Q: The target is a DUF5655 domain-containing protein from unclassified Methanosarcinales, possibly just one domain of it: MKESSIVDSIISMDSDALGDFYRLKIQACLINGWKLHVWEHATPKFQRYAYHVSKGTQLVIRWDNAPHHRQVNTFPHHKHVKEDILASKEMSIEDILEELEKMIQGGSS

The starting binder is a nanobody: EVQLVESGGGVVQPGGSLRLSCVASRIDVSSSLMAWYRQTPGNQRDWLATIFRSGLKLYADSVKGRFTVSRDNAKNTVYLQMNSLRPEDTALYYCRDIMGSYWGQGTLVTVSS

This is the structural model for those sequences.
Amino acid sequence: MKESSIVDSIISMDSDALGDFYRLKIQACLINGWKLHVWEHATPKFQRYAYHVSKGTQLVIRWDNAPHHRQVNTFPHHKHVKEDILASKEMSIEDILEELEKMIQGGSS
Amino acid sequence: EVQLVESGGGVVQPGGSLRLSCVASRIDVSSSLMAWYRQTPGNQRDWLATIFRSGLKLYADSVKGRFTVSRDNAKNTVYLQMNSLRPEDTALYYCRDIMGSYWGQGTLVTVSS
Repeated sequence: MKESSIVDSIISMDSDALGDFYRLKIQACLINGWKLHVWEHATPKFQRYAYHVSKGTQLVIRWDNAPHHRQVNTFPHHKHVKEDILASKEMSIEDILEELEKMIQGGSS
Repeated sequence: EVQLVESGGGVVQPGGSLRLSCVASRIDVSSSLMAWYRQTPGNQRDWLATIFRSGLKLYADSVKGRFTVSRDNAKNTVYLQMNSLRPEDTALYYCRDIMGSYWGQGTLVTVSS
């Protein structure tokens, strides 16, 4: 895995850990002006993530594993595209950056 | 119990290079989220670079293109290669295990003519 070609800048990187608890928050600007928010929380019993991409105030795509959408085959992992909730494998920050690279470099500027 | 020991700091002239090392014990750097920070007197510690479990690397704008983070899993060591050093890079440099919030003691880098 090499450096990301689509991350323009890192606005903030914040983390906490206490005992078995861990939290990570990243805010980044992408080269096409989109904003990426990374949110990860972990305990010994579970791991929760949300990766939120916006254009201004509008959602472009979000990947998360909140257990509210049992209808998807990949439960609890899913993604939000506009009003739709779709199947998604479990994602890491590396995975979502690869997907965003395809979306940004595969689209017109 | 977790220990991070930074080394490789020193005095260099502007334009010079240094390689910092961070040797970890009681954690595996390969399964941890490892980062470098620096601190000048009277200021908060500034994040510089992170290397993820997969090898993905992220950098602060102030060092992007000049600094490179890397690791050697066999030696349980994280490195910061610093090139094109400037007087404003003078600081105490820290290695951090972000997931466990463990810090090293720091290694001093002074860039002056």

How does it sit?

A: Structures and effects on binding alike are computed here, not measured. Numbering is sequential along each chain, with no antibody scheme.

In CDR2, Thr50 meets target Met13, Phe52 meets target Ile93, Leu56 lies against target Glu94 and Leu97, and Leu58 against target Ile10. Ser54 hydrogen-bonds to target Glu94. Framework Trp47, Asp61 and Lys64 line the target's stretch from Val7 to Met13. In CDR3, Arg96 hydrogen-bonds to target Ser15, while Met99 and Ser101 rest on target Tyr22 and Ala17.

Q: What does the variant Lys57Thr/Ser101Asn do?

A: It is predicted to be advantageous and becomes the incumbent, the design to beat. Lys57 only grazed target Glu3, whereas Thr57 contacts target Met1 and hydrogen-bonds to the backbone of target Lys2. The binder's Gly55 also pairs with that backbone, and its Ser70 reaches Met1. Asn101 stays on target Ala17. Threonine favors extended backbones, which may help the pairing, though neither substitution is isolated.

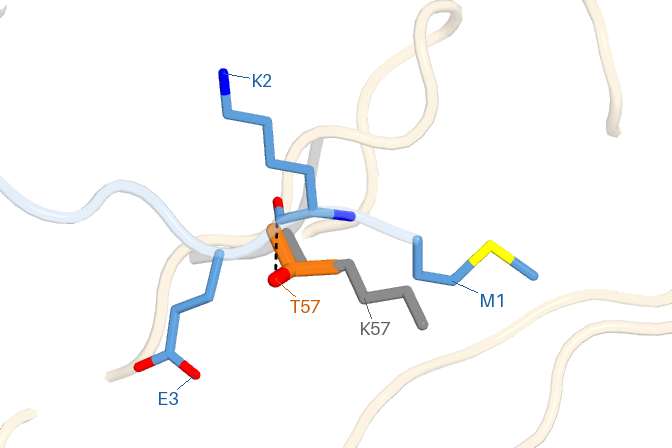
Lys57Thr beside target Met1, Lys2 and Glu3, with the old side chain gray, the new one orange and target residues blue. Only one of the repeated predictions is pictured each time, with dashes for its possible hydrogen bonds; the text counts only contacts that most of the models share.

Q: And Ile98Tyr/Met99Trp, in CDR3?

A: This is predicted to be severely damaging. Ile98 skimmed target Met13 and Ser15, and Met99 lay on target Tyr22. With both rings installed, the nanobody cannot be placed reliably, perhaps because they are too bulky.

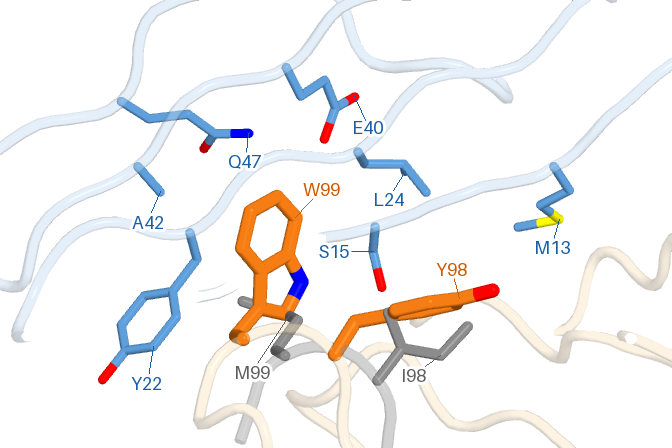
Ile98Tyr/Met99Trp with target residues including Met13, Ser15 and Tyr22.

Q: What about Ile51Pro/Phe52Ser, in CDR2?

A: The pair is predicted to be very damaging. Ile51 touched target Met1 and Phe52 target Ile93; now no dependable binding mode emerges. Proline could distort the backbone, and serine gives up a large nonpolar surface. Either might be responsible.

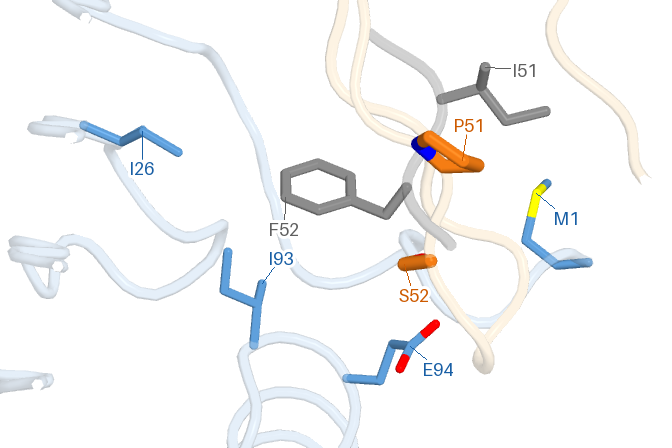
Ile51Pro/Phe52Ser with target Met1, Ile26, Ile93 and Glu94.

Q: How does Ser54Asp fare?

A: It is predicted to be highly damaging. Serine hydrogen-bonded to target Glu94, and with aspartate the complex becomes uncertain. Two negative carboxylates so close together probably repel.

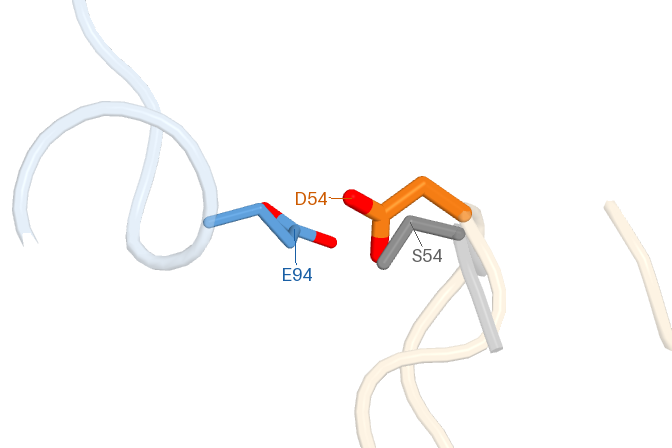
Ser54Asp beside target Glu94.

Q: What happens with Ile98Leu?

A: Leucine is predicted to be advantageous, and it joins the incumbent. Ile98's faint contacts with target Met13 and Ser15 give way to equally faint ones with target Ser15, Ala17 and Tyr22. These hardly explain the gain; moving the side chain's branch away from the backbone may simply suit the loop.

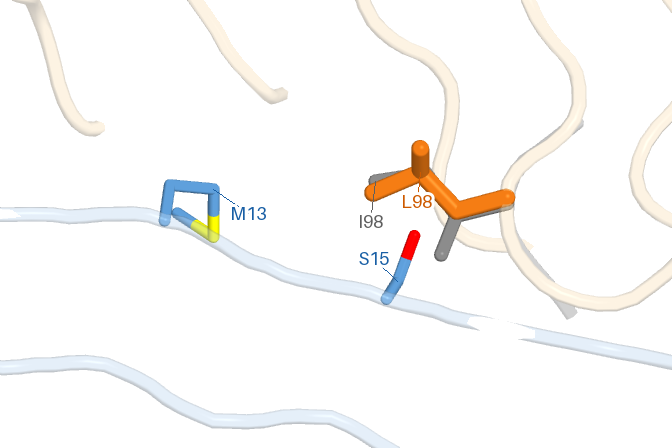
Ile98Leu near target Met13 and Ser15.

Q: And Leu33Met/Thr50Gln, in CDR1 and CDR2?

A: Together they are predicted to be damaging. Met33 presses more closely on target Tyr22 and Leu24 than leucine did, but Gln50 only brushes target Met13, where threonine sat snugly. A longer polar side chain may suit that nonpolar spot poorly, although the two effects cannot be separated.

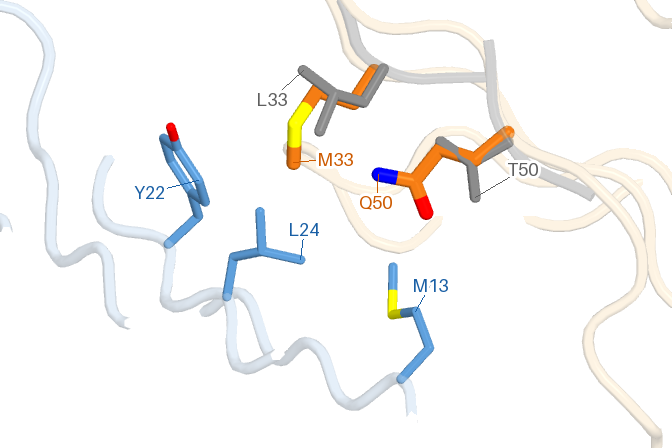
Leu33Met/Thr50Gln with target Met13, Tyr22 and Leu24.

Q: What comes of Thr57Asn/Leu98Tyr?

A: The combination is predicted to be severely damaging. Thr57 bonded to the backbone of target Lys2, and Leu98 lay lightly against target Ser15, Ala17 and Tyr22. The variant has no trustworthy placement. Tyrosine at 98 recurs from an earlier setback, so asparagine need not be the cause.

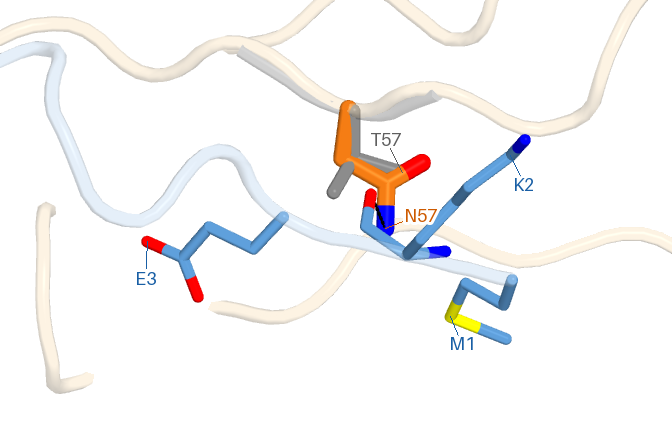
Thr57Asn near target Met1, Lys2 and Glu3.

Q: What about Leu58Asp, in CDR2?

A: Aspartate is predicted to be very damaging here. Leu58 rested on target Ile10, and without it the docking is unresolved. Burying a charge against a hydrocarbon side chain would mean shedding water with little in return.

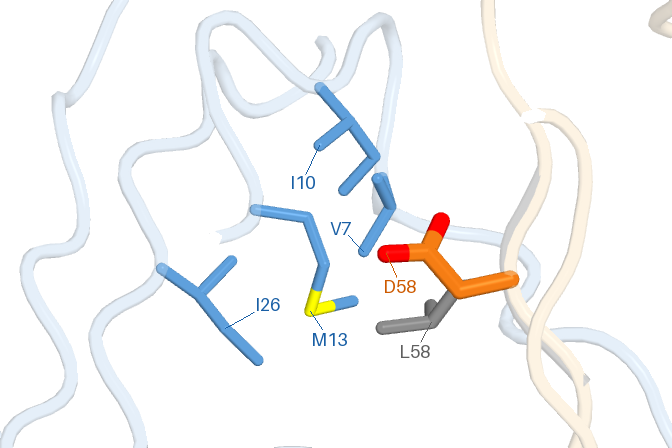
Leu58Asp, laid onto the earlier design's pose, with target Val7, Ile10, Met13 and Ile26.

Q: And Leu98Tyr by itself?

A: Alone, it is predicted to be highly damaging. The ring reaches target Leu24, replacing leucine's light contacts with target Ser15, Ala17 and Tyr22. That new contact does not explain the loss, though the ring may crowd the loop. Tyr98 could account for both earlier setbacks that included it.

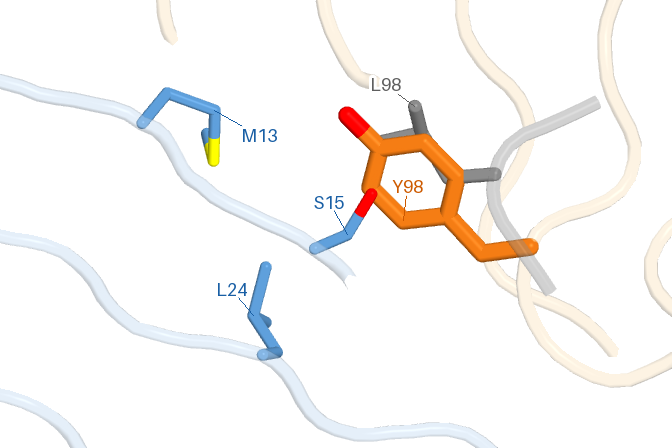
Leu98Tyr with target Met13, Ser15 and Leu24.

Q: How does Phe52Gly do?

A: This substitution is predicted to be severely damaging. The ring that lay on target Ile93 is gone, and no convincing complex forms. As serine also fared badly alongside Pro51, this site probably needs a large hydrophobic side chain.

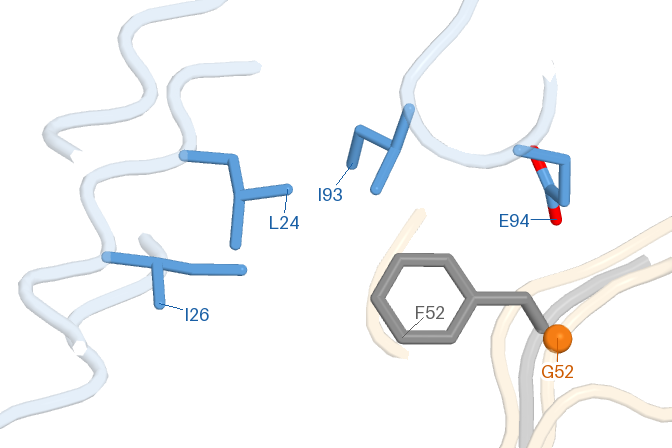
Phe52Gly with target Leu24, Ile26, Ile93 and Glu94.

Q: What does Thr50Ile/Thr57Tyr do?

A: It is predicted to be damaging. Ile50 only skims target Met13 and Leu24. Tyr57 lies on target Met1 and Lys2 and keeps the backbone pairing, but lacks threonine's additional hydrogen bond to Lys2. The binder's Leu56 gains contact with target Glu3, while its Arg96 lets go of target Ser15. The lost bonds may outweigh the added packing.

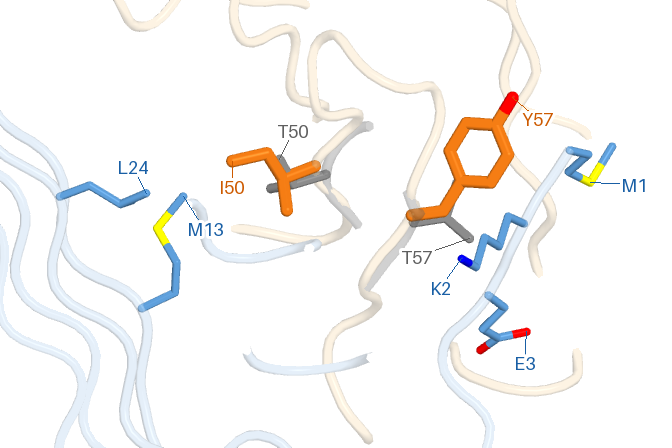
Thr50Ile/Thr57Tyr with target Met1, Lys2, Glu3, Met13 and Leu24.

Q: And Thr57Glu/Gly100Trp?

A: These two are predicted to be damaging. Glu57 keeps the backbone pairing with target Lys2, but loses threonine's additional bond and brings a like charge near target Glu3. In CDR3, Trp100 merely grazes target Ala17, as glycine did. Repulsion is a plausible cause, though tryptophan may contribute.

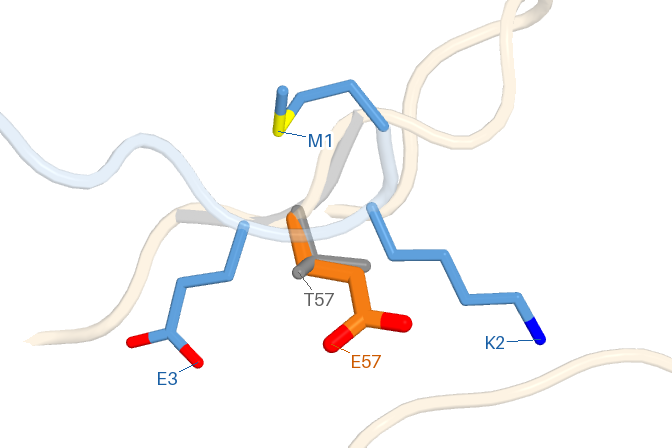
Thr57Glu near target Met1, Lys2 and Glu3.

Q: What about Thr50Ile/Ile51Phe?

A: The pair is predicted to be tolerated, with no clear change, so the incumbent stays. Ile50 loses threonine's hold on target Met13. Phe51 takes over isoleucine's contact with target Met1, which the binder's framework Thr68 now also touches. Gains and losses may cancel.

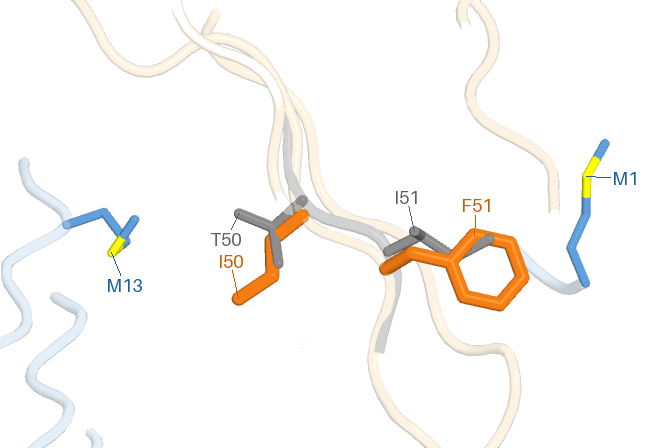
Thr50Ile/Ile51Phe with target Met1 and Met13.

Q: How does Met99Tyr fare?

A: Tyrosine is predicted to be damaging. Both side chains lie against target Tyr22, so the contacts offer no explanation. Flexible methionine may adapt to that surface better than a rigid ring.

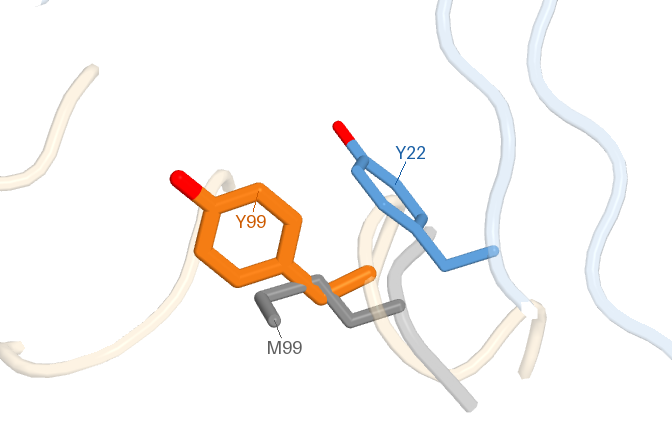
Met99Tyr beside target Tyr22.

Q: And Thr50Tyr?

A: It is predicted to be very damaging. Threonine fitted against target Met13, while tyrosine leaves the nanobody's position in doubt. With compact isoleucine tolerated in one pairing, a lack of room seems likely.

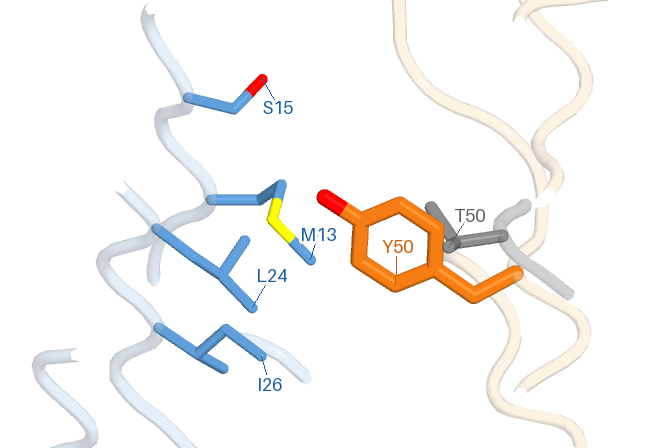
Thr50Tyr with target Met13, Ser15, Leu24 and Ile26.

Q: What happens with Leu33Tyr/Thr50Ile?

A: This variant is predicted to be tolerated, about level with the incumbent, and is not kept. Tyr33 settles on target Tyr22 and Leu24, which leucine only skimmed, and hydrogen-bonds to target Glu40. Ile50 loosens on target Met13. The binder's Ser54 adds a backbone bond to target Glu94, and its Leu58 shifts from target Ile10 to Val7. Meanwhile Leu56 loses target Leu97 and Arg96 loses target Ser15. It looks like an even trade.

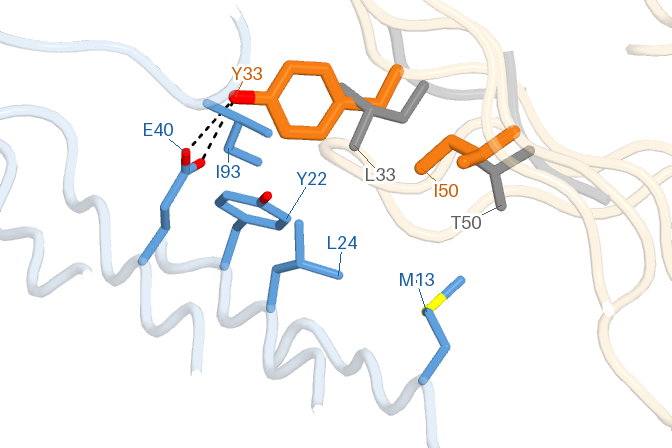
Leu33Tyr/Thr50Ile with target Met13, Tyr22, Leu24, Glu40 and Ile93.

Q: What about Thr50Arg/Met99Ile?

A: Jointly they are predicted to be highly damaging. The old residues met target Met13 and Tyr22, respectively; the new ones yield no credible arrangement. A long, charged arginine probably fits badly at 50, but Ile99 may share the blame.

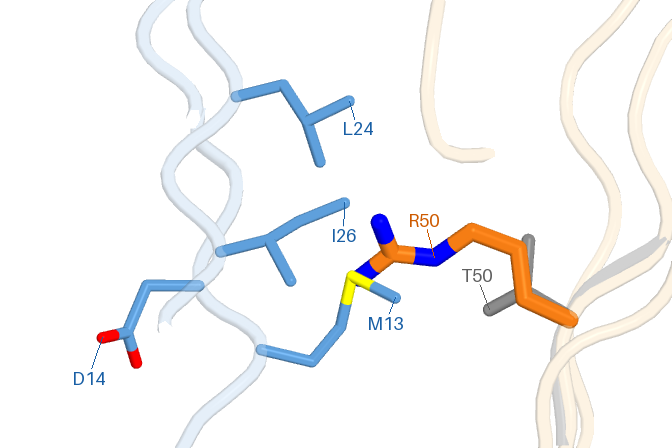
Thr50Arg, laid onto the earlier design's pose, with target Met13, Asp14, Leu24 and Ile26.

Q: And Ser54Gly/Asn101Gly?

A: The two glycines are predicted to be advantageous and enter the incumbent. Gly54 hydrogen-bonds to target Glu94 through its backbone, replacing serine's bond and packing. Gly101 only brushes target Ala17, where asparagine sat closer. Glycine may let CDR2 turn more easily toward Glu94 without adding charge, but neither substitution can be credited alone.

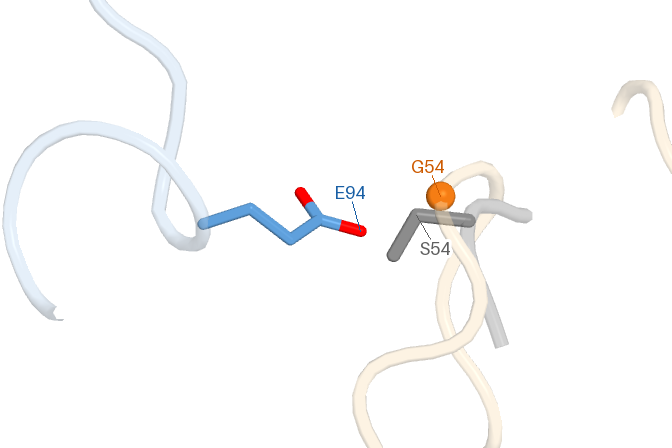
Ser54Gly beside target Glu94.

Q: What does Leu58His do?

A: Histidine is predicted to be severely damaging. Leucine's contact with target Ile10 gives way to an ill-defined complex. Like aspartate, histidine is polar and probably a poor match for this greasy patch.

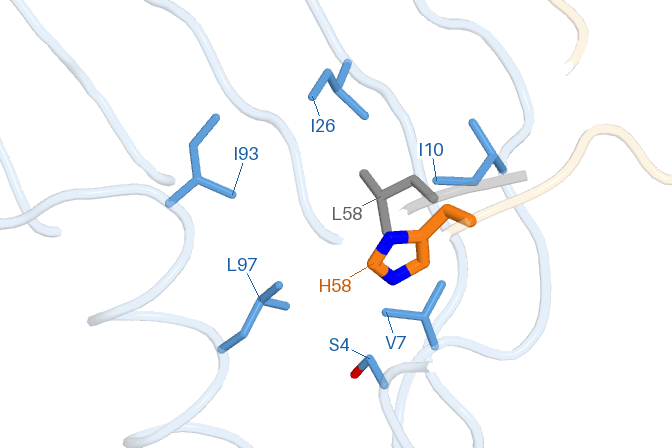
Leu58His with target residues including Val7, Ile10, Ile26 and Leu97.

Q: Which design comes out best overall?

A: The one carrying Ser54Gly/Lys57Thr/Ile98Leu/Ser101Gly, which has a confidently modelled interface and is predicted to bind far better than the start.

Its sequence is: EVQLVESGGGVVQPGGSLRLSCVASRIDVSSSLMAWYRQTPGNQRDWLATIFRGGLTLYADSVKGRFTVSRDNAKNTVYLQMNSLRPEDTALYYCRDLMGGYWGQGTLVTVSS

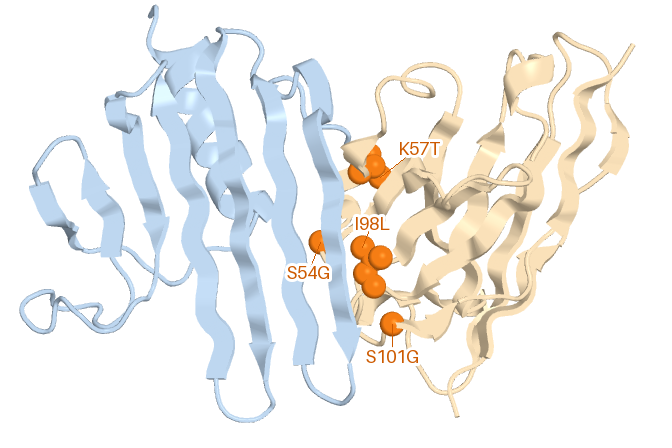
The final complex, target pale blue and binder pale orange, with side chains that differ from the start as orange spheres.

Q: What does this target want from a binder?

A: The predictions favor a hydrophobic CDR2 face: Phe52 against target Ile26 and Ile93, Leu56 against target Ile93 and Leu97, and Leu58 against target Ile10. Position 50 does best with something compact, such as threonine, beside target Met13. Gly55 and Thr57 pair with the backbone of target Lys2, and a small, uncharged residue at 54 bonds to target Glu94. In CDR3, the preference is for leucine at 98 and methionine at 99, the latter on target Tyr22. Trp47, Asp61, Lys64 and Arg96 add contacts but are never varied.

The predictions argue against stripping the ring from 52, polar residues at 58, and tyrosine at 50, 98 or 99. They also disfavor an acidic side chain at 54, near target Glu94, and possibly at 57, near target Glu3.